# A minibinder against a Vagococcus metal-sensitive transcriptional regulator

The starting design is an 85-residue minibinder that lays its first and third helices against a largely helical surface of a metal-sensitive transcriptional regulator from Vagococcus.

Target: MQCDQRIMNRMRRAEGQMRGIQKMMLEEKECYDIMIQLSAVRSGIDNIMGIMAAENIKDCYENPVEDEQAQAERLAQAVQMIQKL

Starting design: SLSPVPQAFVDVLDVYAWALETEDENIEAAIEALEDIIKAAEKVLADNPDGDDDDIARLKILIKFAKRLLRKLRRALRRQRRAAQ

The predicted pose of the binder on its target:
């Protein structure tokens, strides 16, 4: 699966947020404040996965393989990814 | 050019990914787009009962996931509004 620049930028944002959370822990910020930031990171990662899943399904549709059974399995797996979000 | 049911499937995928990309900046626009595309996709199903069975099944599955995302975003909007009070 190809990762595009939009996904990479969101990954970099998540990485930066995690570094900020480590800093909050070292500064002994309150648990509630740290959990809010963790929830924001989790939400960003969920969005990355959703975008990847949607793009994967679209790719399966637009670039089918010739083997009908293999293509049906590819599409089923791709749709399954969205169900797990 | 695609027939209506496969075209609706691609259109829902595009809005789904766009809504995930957009929710951070404008969750209300993401919600509105999902509401609109779900309504349009359901109309395509109603208008094309004799479409290809696999295409119809896939579109129904994708509409289900779009509705799940819509509920998730509506909950997130309610949380955002409470935090702003």

Helix 1 makes most of the contact. Its F9, V10, L13, Y16 and L20 cover a strip of the target formed by N47, G50, I51, A54, I57, K58, Y61 and I82, while its acidic residues pair with target R6, R10, R13 and K58. From helix 3, binder R58 rests on target L75, and binder F65 on target I82 and Q83.

Every structure and outcome here is computed, not measured. Each candidate carries one binder mutation and is compared with the incumbent, the best design so far.

## The polar edge near target S43 and N47

Q: Binder E23, on helix 1, hydrogen-bonds to target N47. What does E23→D do?

A: The candidate ranks lower and is set aside. It yields no reliable pose, so its contacts are unknown. Aspartate keeps the charge but is one carbon shorter, and may fall short of N47.

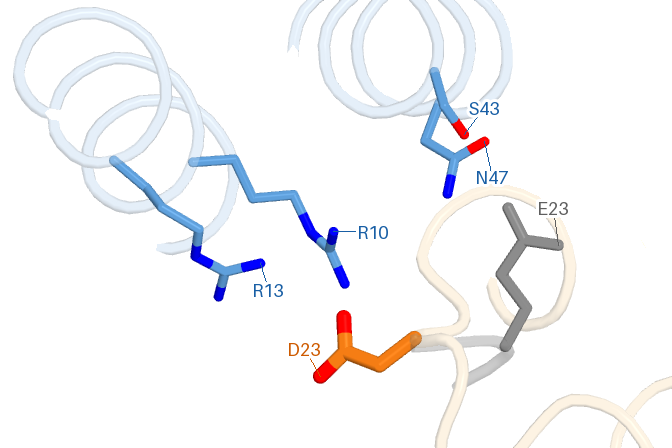
E23→D is laid onto the earlier design's pose, with the old side chain gray, the new one orange, and target R10, R13, S43 and N47 blue. Here and below, any dashes link polar atoms that lie close in one sampled model; the discussion ignores those that don't recur across predictions.

Q: How does E23→Q fare at that same hydrogen bond to target N47?

A: It ranks about level with the incumbent, so E23 stays. Glutamine only grazes N47, and binder L20 gains a backbone hydrogen bond to target R10. Taken with the aspartate result, this suggests that length matters more than charge here.

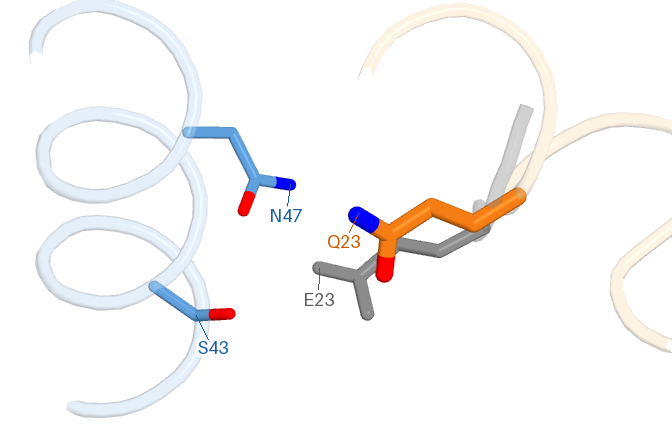
E23→Q is shown with target S43 and N47.

Q: Binder A76, on helix 3, has no consistent contact with the target. What comes of A76→K?

A: This candidate ranks far higher and becomes the incumbent. The lysine just brushes target S43, and binder D24 loses its salt bridge to target R13. These contacts do not explain so large a gain.

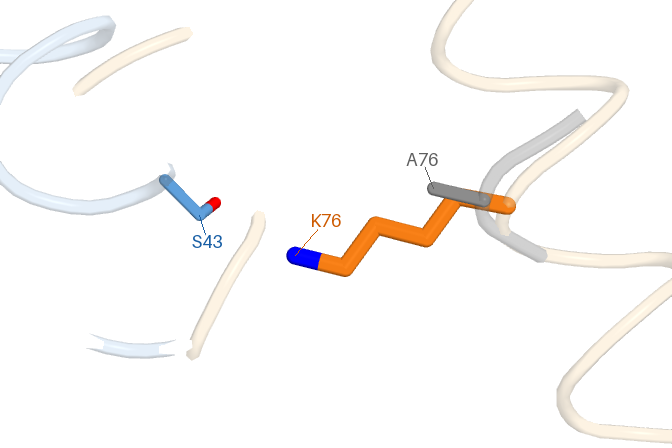
A76→K is shown beside target S43.

## Around target K58, Y61 and E62

Q: Binder V10, on helix 1, sits against target Y61. What happens with V10→E?

A: It ranks far lower, and valine is kept. Glutamate still reaches Y61 but brings a negative charge close to target E62, so repulsion is a likely cause. Binder D24 regains its salt bridge to target R13, but binder P6 leaves Y61 and binder R68 loses its hydrogen bonds to the backbone of target I82 and Q83.

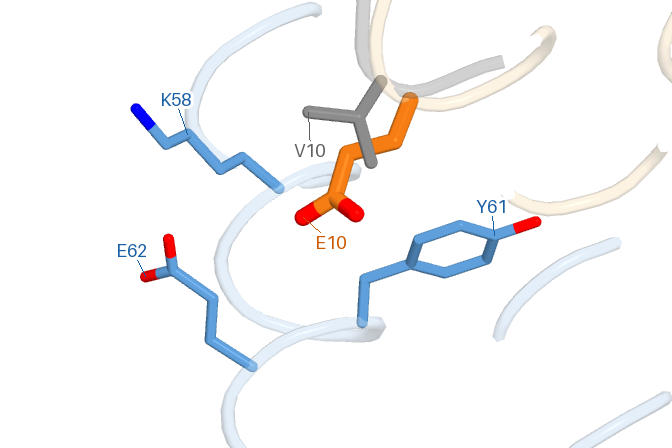
V10→E is shown with target K58, Y61 and E62.

Q: One turn along, binder D14 forms a salt bridge with target K58. Where does D14→E land?

A: Far lower than the incumbent. The salt bridge survives and glutamate lies against K58, but the longer side chain carries its charge near target E62, which probably repels it. The hydrogen bonds from binder R68 to the target backbone also disappear.

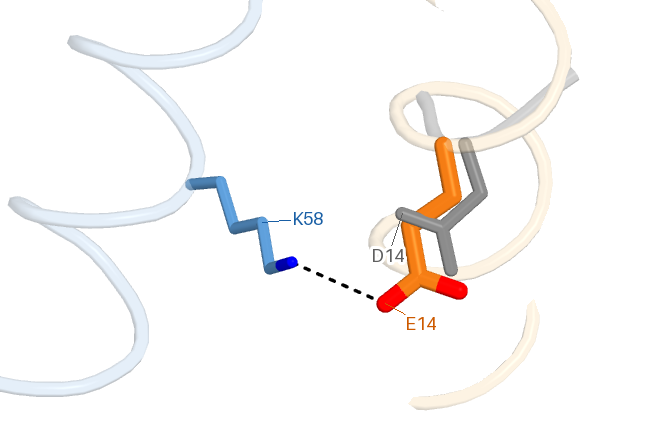
D14→E is shown beside target K58.

Q: D14→Q puts a neutral amide in place of the acid paired with target K58. How does it compare?

A: It too ranks far lower, so D14 remains. The modelled pose is too uncertain to read contacts from. Glutamine cannot form a salt bridge and is as long as glutamate, so the position appears to suit a short acid.

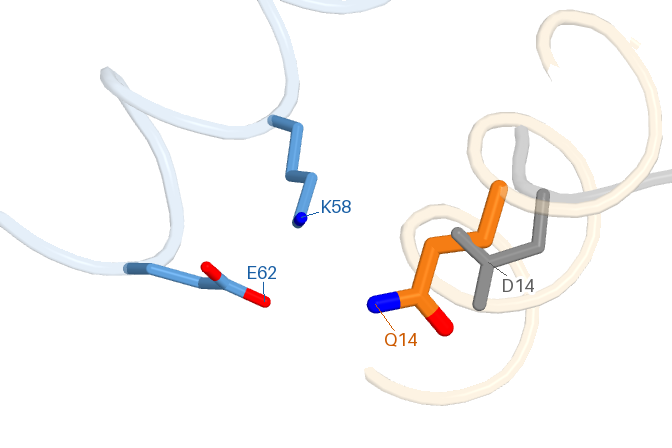
D14→Q is shown with target K58 and E62.

## The target's arginine patch and C-terminal backbone

Q: In the incumbent, binder D24 on helix 1 makes only glancing contact with target N47. What does D24→Y bring?

A: A far lower rank, leaving D24 in place. The tyrosine settles against target R10, but binder P6 loses target Y61 and binder R68 loses its bonds to the target backbone. Fitting the bulky ring may shift the binder enough to disturb those distant contacts.

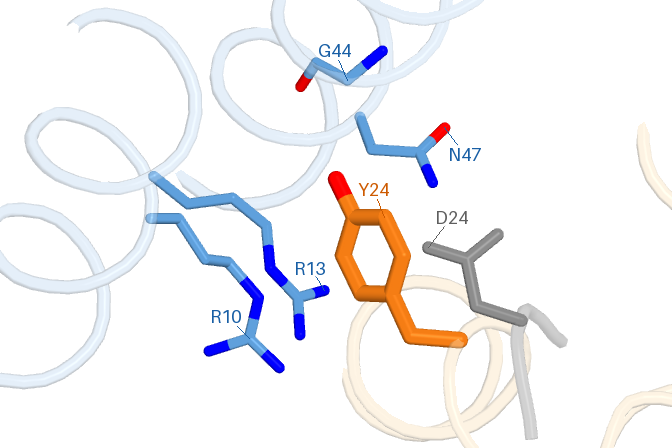
D24→Y is shown with target R10, R13, G44 and N47.

Q: Binder R68, on helix 3, hydrogen-bonds to the backbone of target I82 and Q83. What is the effect of R68→Y?

A: The candidate ranks far lower and is dropped. No dependable pose emerges. Carbonyls left free at the end of a helix suit a flexible, positive hydrogen-bond donor, a role that tyrosine probably cannot fill.

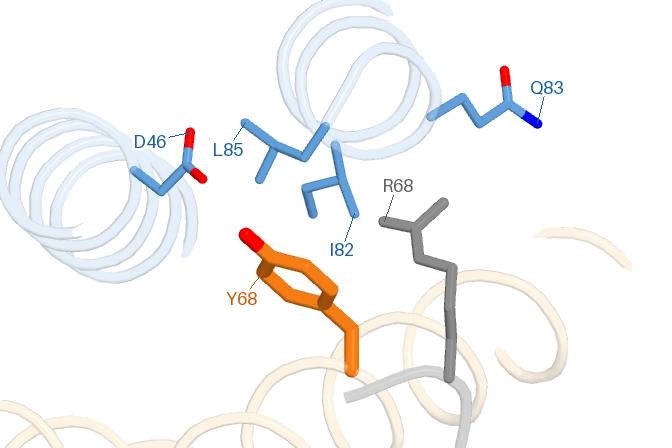
R68→Y is shown with target D46, I82, Q83 and L85.

Q: Binder E21, on helix 1, forms a salt bridge with target R6 and leans on target I51. How does E21→V do?

A: It ranks far lower, so E21 is retained. Valine touches both residues and makes a backbone hydrogen bond to target R10, but cannot pair with the charge of R6. Binder L20, D24 and I61 gain contacts, while binder P6 and R68 lose theirs. Those losses and the missing R6 salt bridge seem to outweigh the additions.

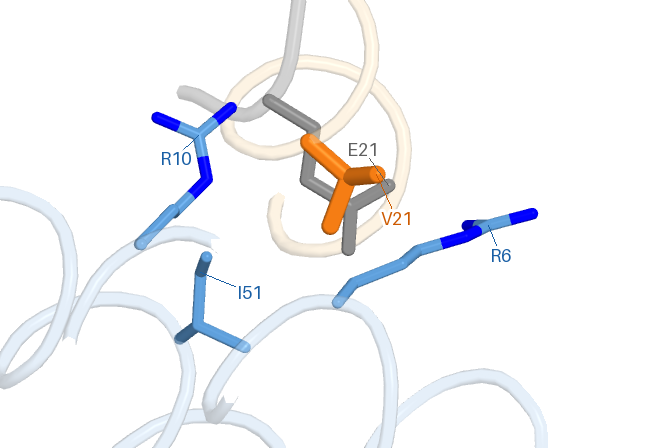
E21→V is shown with target R6, R10 and I51.

## The nonpolar surface around target I57, Y61 and I82

Q: Binder F65, on helix 3, rests on target I82 and Q83. What follows from F65→V?

A: The candidate ranks far higher, and the new incumbent carries V65 along with K76. Valine touches the same target residues, while binder I61 now meets target V79 and Q83 and binder Y16 reaches target G50. The smaller side chain plausibly lets its neighbours sit closer to the target.

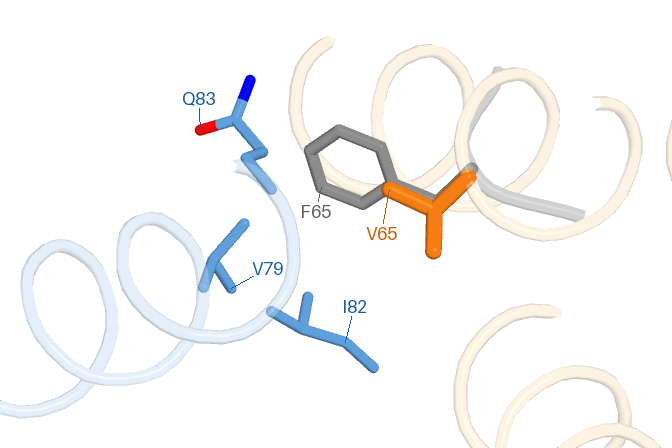
F65→V is shown with target V79, I82 and Q83.

Q: In the middle of helix 1, binder L13 nestles among target A54, I57 and K58. How does L13→A rank?

A: Lower, and leucine stays. Alanine reaches only I57. Binder L20 also stops packing against target N47, and binder R68 loses a hydrogen bond to the backbone of target L85. A methyl group is probably too small to fill this space.

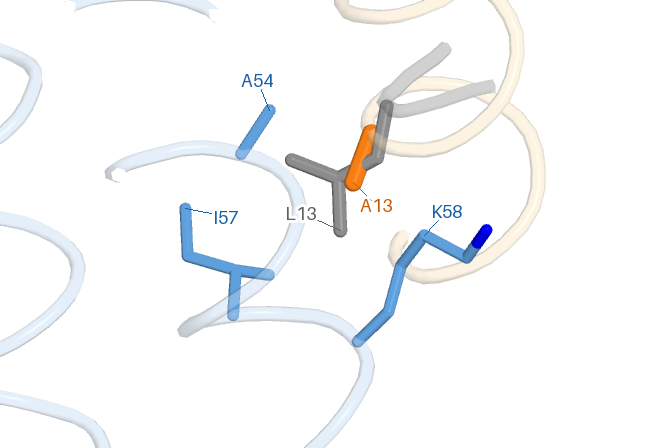
L13→A is shown with target A54, I57 and K58.

Q: Binder P6, early in helix 1, lightly touches target Y61. What does P6→Q change?

A: The rank is essentially unchanged, and the incumbent keeps proline. Glutamine lies more fully against Y61, but extra contact at this edge appears to add little.

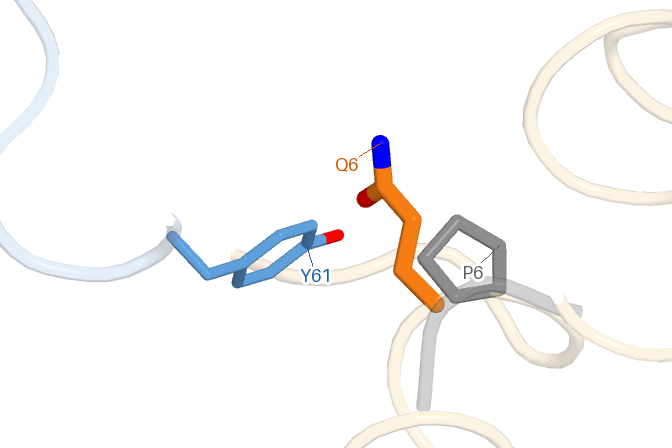
P6→Q is shown beside target Y61.

Q: Binder V10 still sits against target Y61 in this incumbent. What about V10→K?

A: This mutation ranks far lower and is not kept. Lysine finds no lasting partner on the target, and binder Y16 loses target G50. Since both charges fare badly here, the position seems to prefer a compact nonpolar side chain.

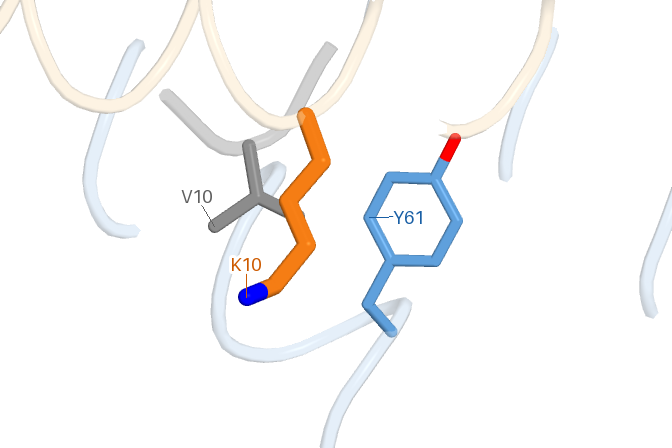
V10→K is shown beside target Y61.

Q: Binder I61, on helix 3, lies against target V79 and Q83. How does I61→Y turn out?

A: It ranks far lower, so isoleucine remains. The new ring meets target I82 instead. Binder Y16 trades target G50 and I82 for L85, and binder D24 loses a salt bridge to target R10, although binder R58 and V65 pick up contacts. The ring may be crowding Y16 out of its place.

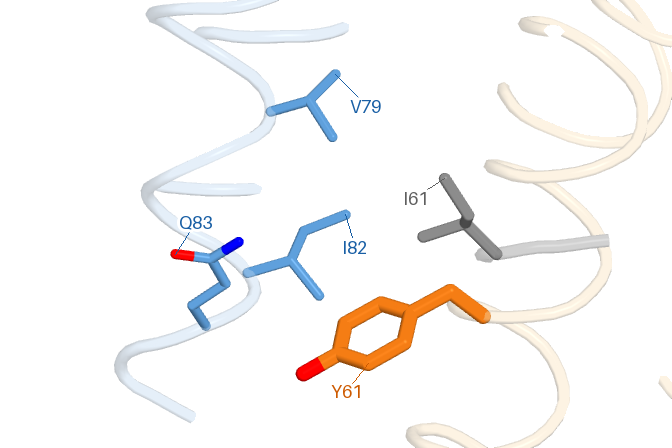
Binder I61→Y is shown with target V79, I82 and Q83.

Q: Binder V65 contacts target I82 and Q83. What does V65→Q do?

A: The candidate ranks lower, and V65 is carried on. Glutamine touches the same residues, but binder R68 loses its hydrogen bond to the backbone of I82. With phenylalanine also ranking below valine, a small nonpolar side chain looks like the best fit.

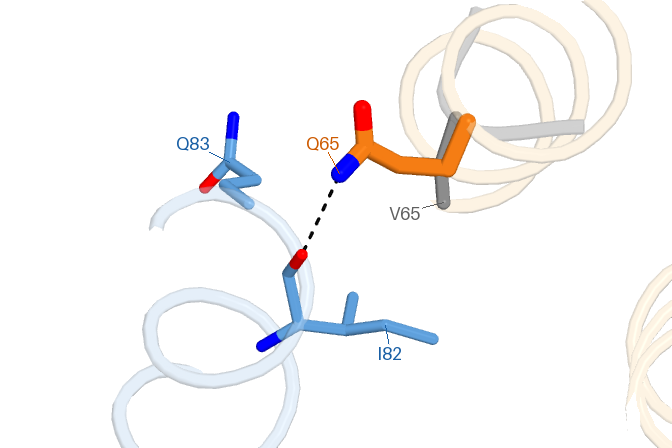
V65→Q is shown with target I82 and Q83.

Q: Binder F9, on helix 1, presses against target I57 and Y61. Where does F9→I place?

A: It ranks higher and becomes the incumbent. Isoleucine keeps only the Y61 contact. Binder V10 moves from target Y61 to K58, and binder A17 gains target I51. Binder D14 replaces E21 as the acid near target E55, and binder D24 loses its salt bridge to target R10. The smaller side chain may let helix 1 reseat, though these mixed changes offer no single explanation.

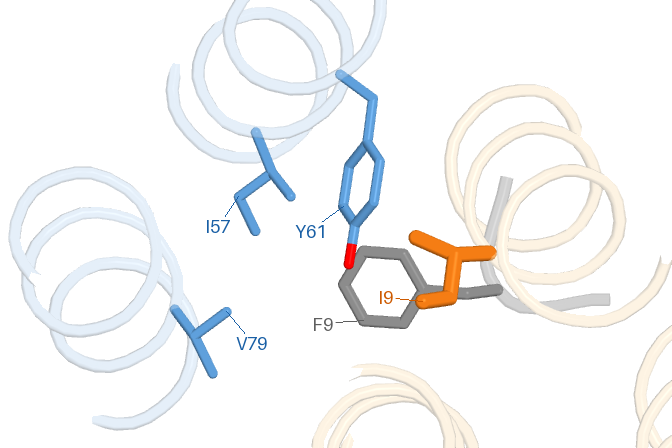
F9→I is shown with target I57, Y61 and V79.

## The whole interface

The best design overall combines A76→K, F65→V and F9→I. It ranks far higher than the start, and its interface is predicted with confidence. In it, binder D55 and R58 on helix 3 also hydrogen-bond to target Y61.

Final design: SLSPVPQAIVDVLDVYAWALETEDENIEAAIEALEDIIKAAEKVLADNPDGDDDDIARLKILIKVAKRLLRKLRRKLRRQRRAAQ

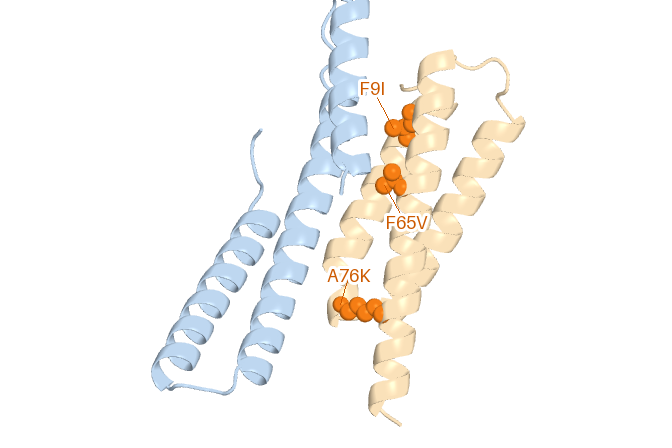
The final complex is shown with the target pale blue, the binder pale orange, and the side chains that differ from the start as orange spheres.

## What this target wants from a binder

The predictions favor a nonpolar core of moderately sized side chains. On binder helix 1, that means I9, V10 and L13 against the target stretch from A54 to Y61. On helix 3, it means I61 and V65 against target V79, I82 and Q83. Binder Y16 and L20 extend this surface, though neither is varied here.

Around the core, the predictions favor polar groups of the appropriate reach: a short acid at binder position 14 for target K58, glutamate at 21 for target R6, glutamate or glutamine at 23 near target N47, and arginine at 68 for the target's C-terminal backbone. They also prefer lysine to alanine at binder position 76, for reasons the contacts leave open.

For predicted binding, the things to avoid on the binder are the aromatic rings tried at 9, 24, 61, 65 and 68, either charge at 10, a longer side chain at 14, valine at 21, glutamine at 65, and shortening at 13 or 23.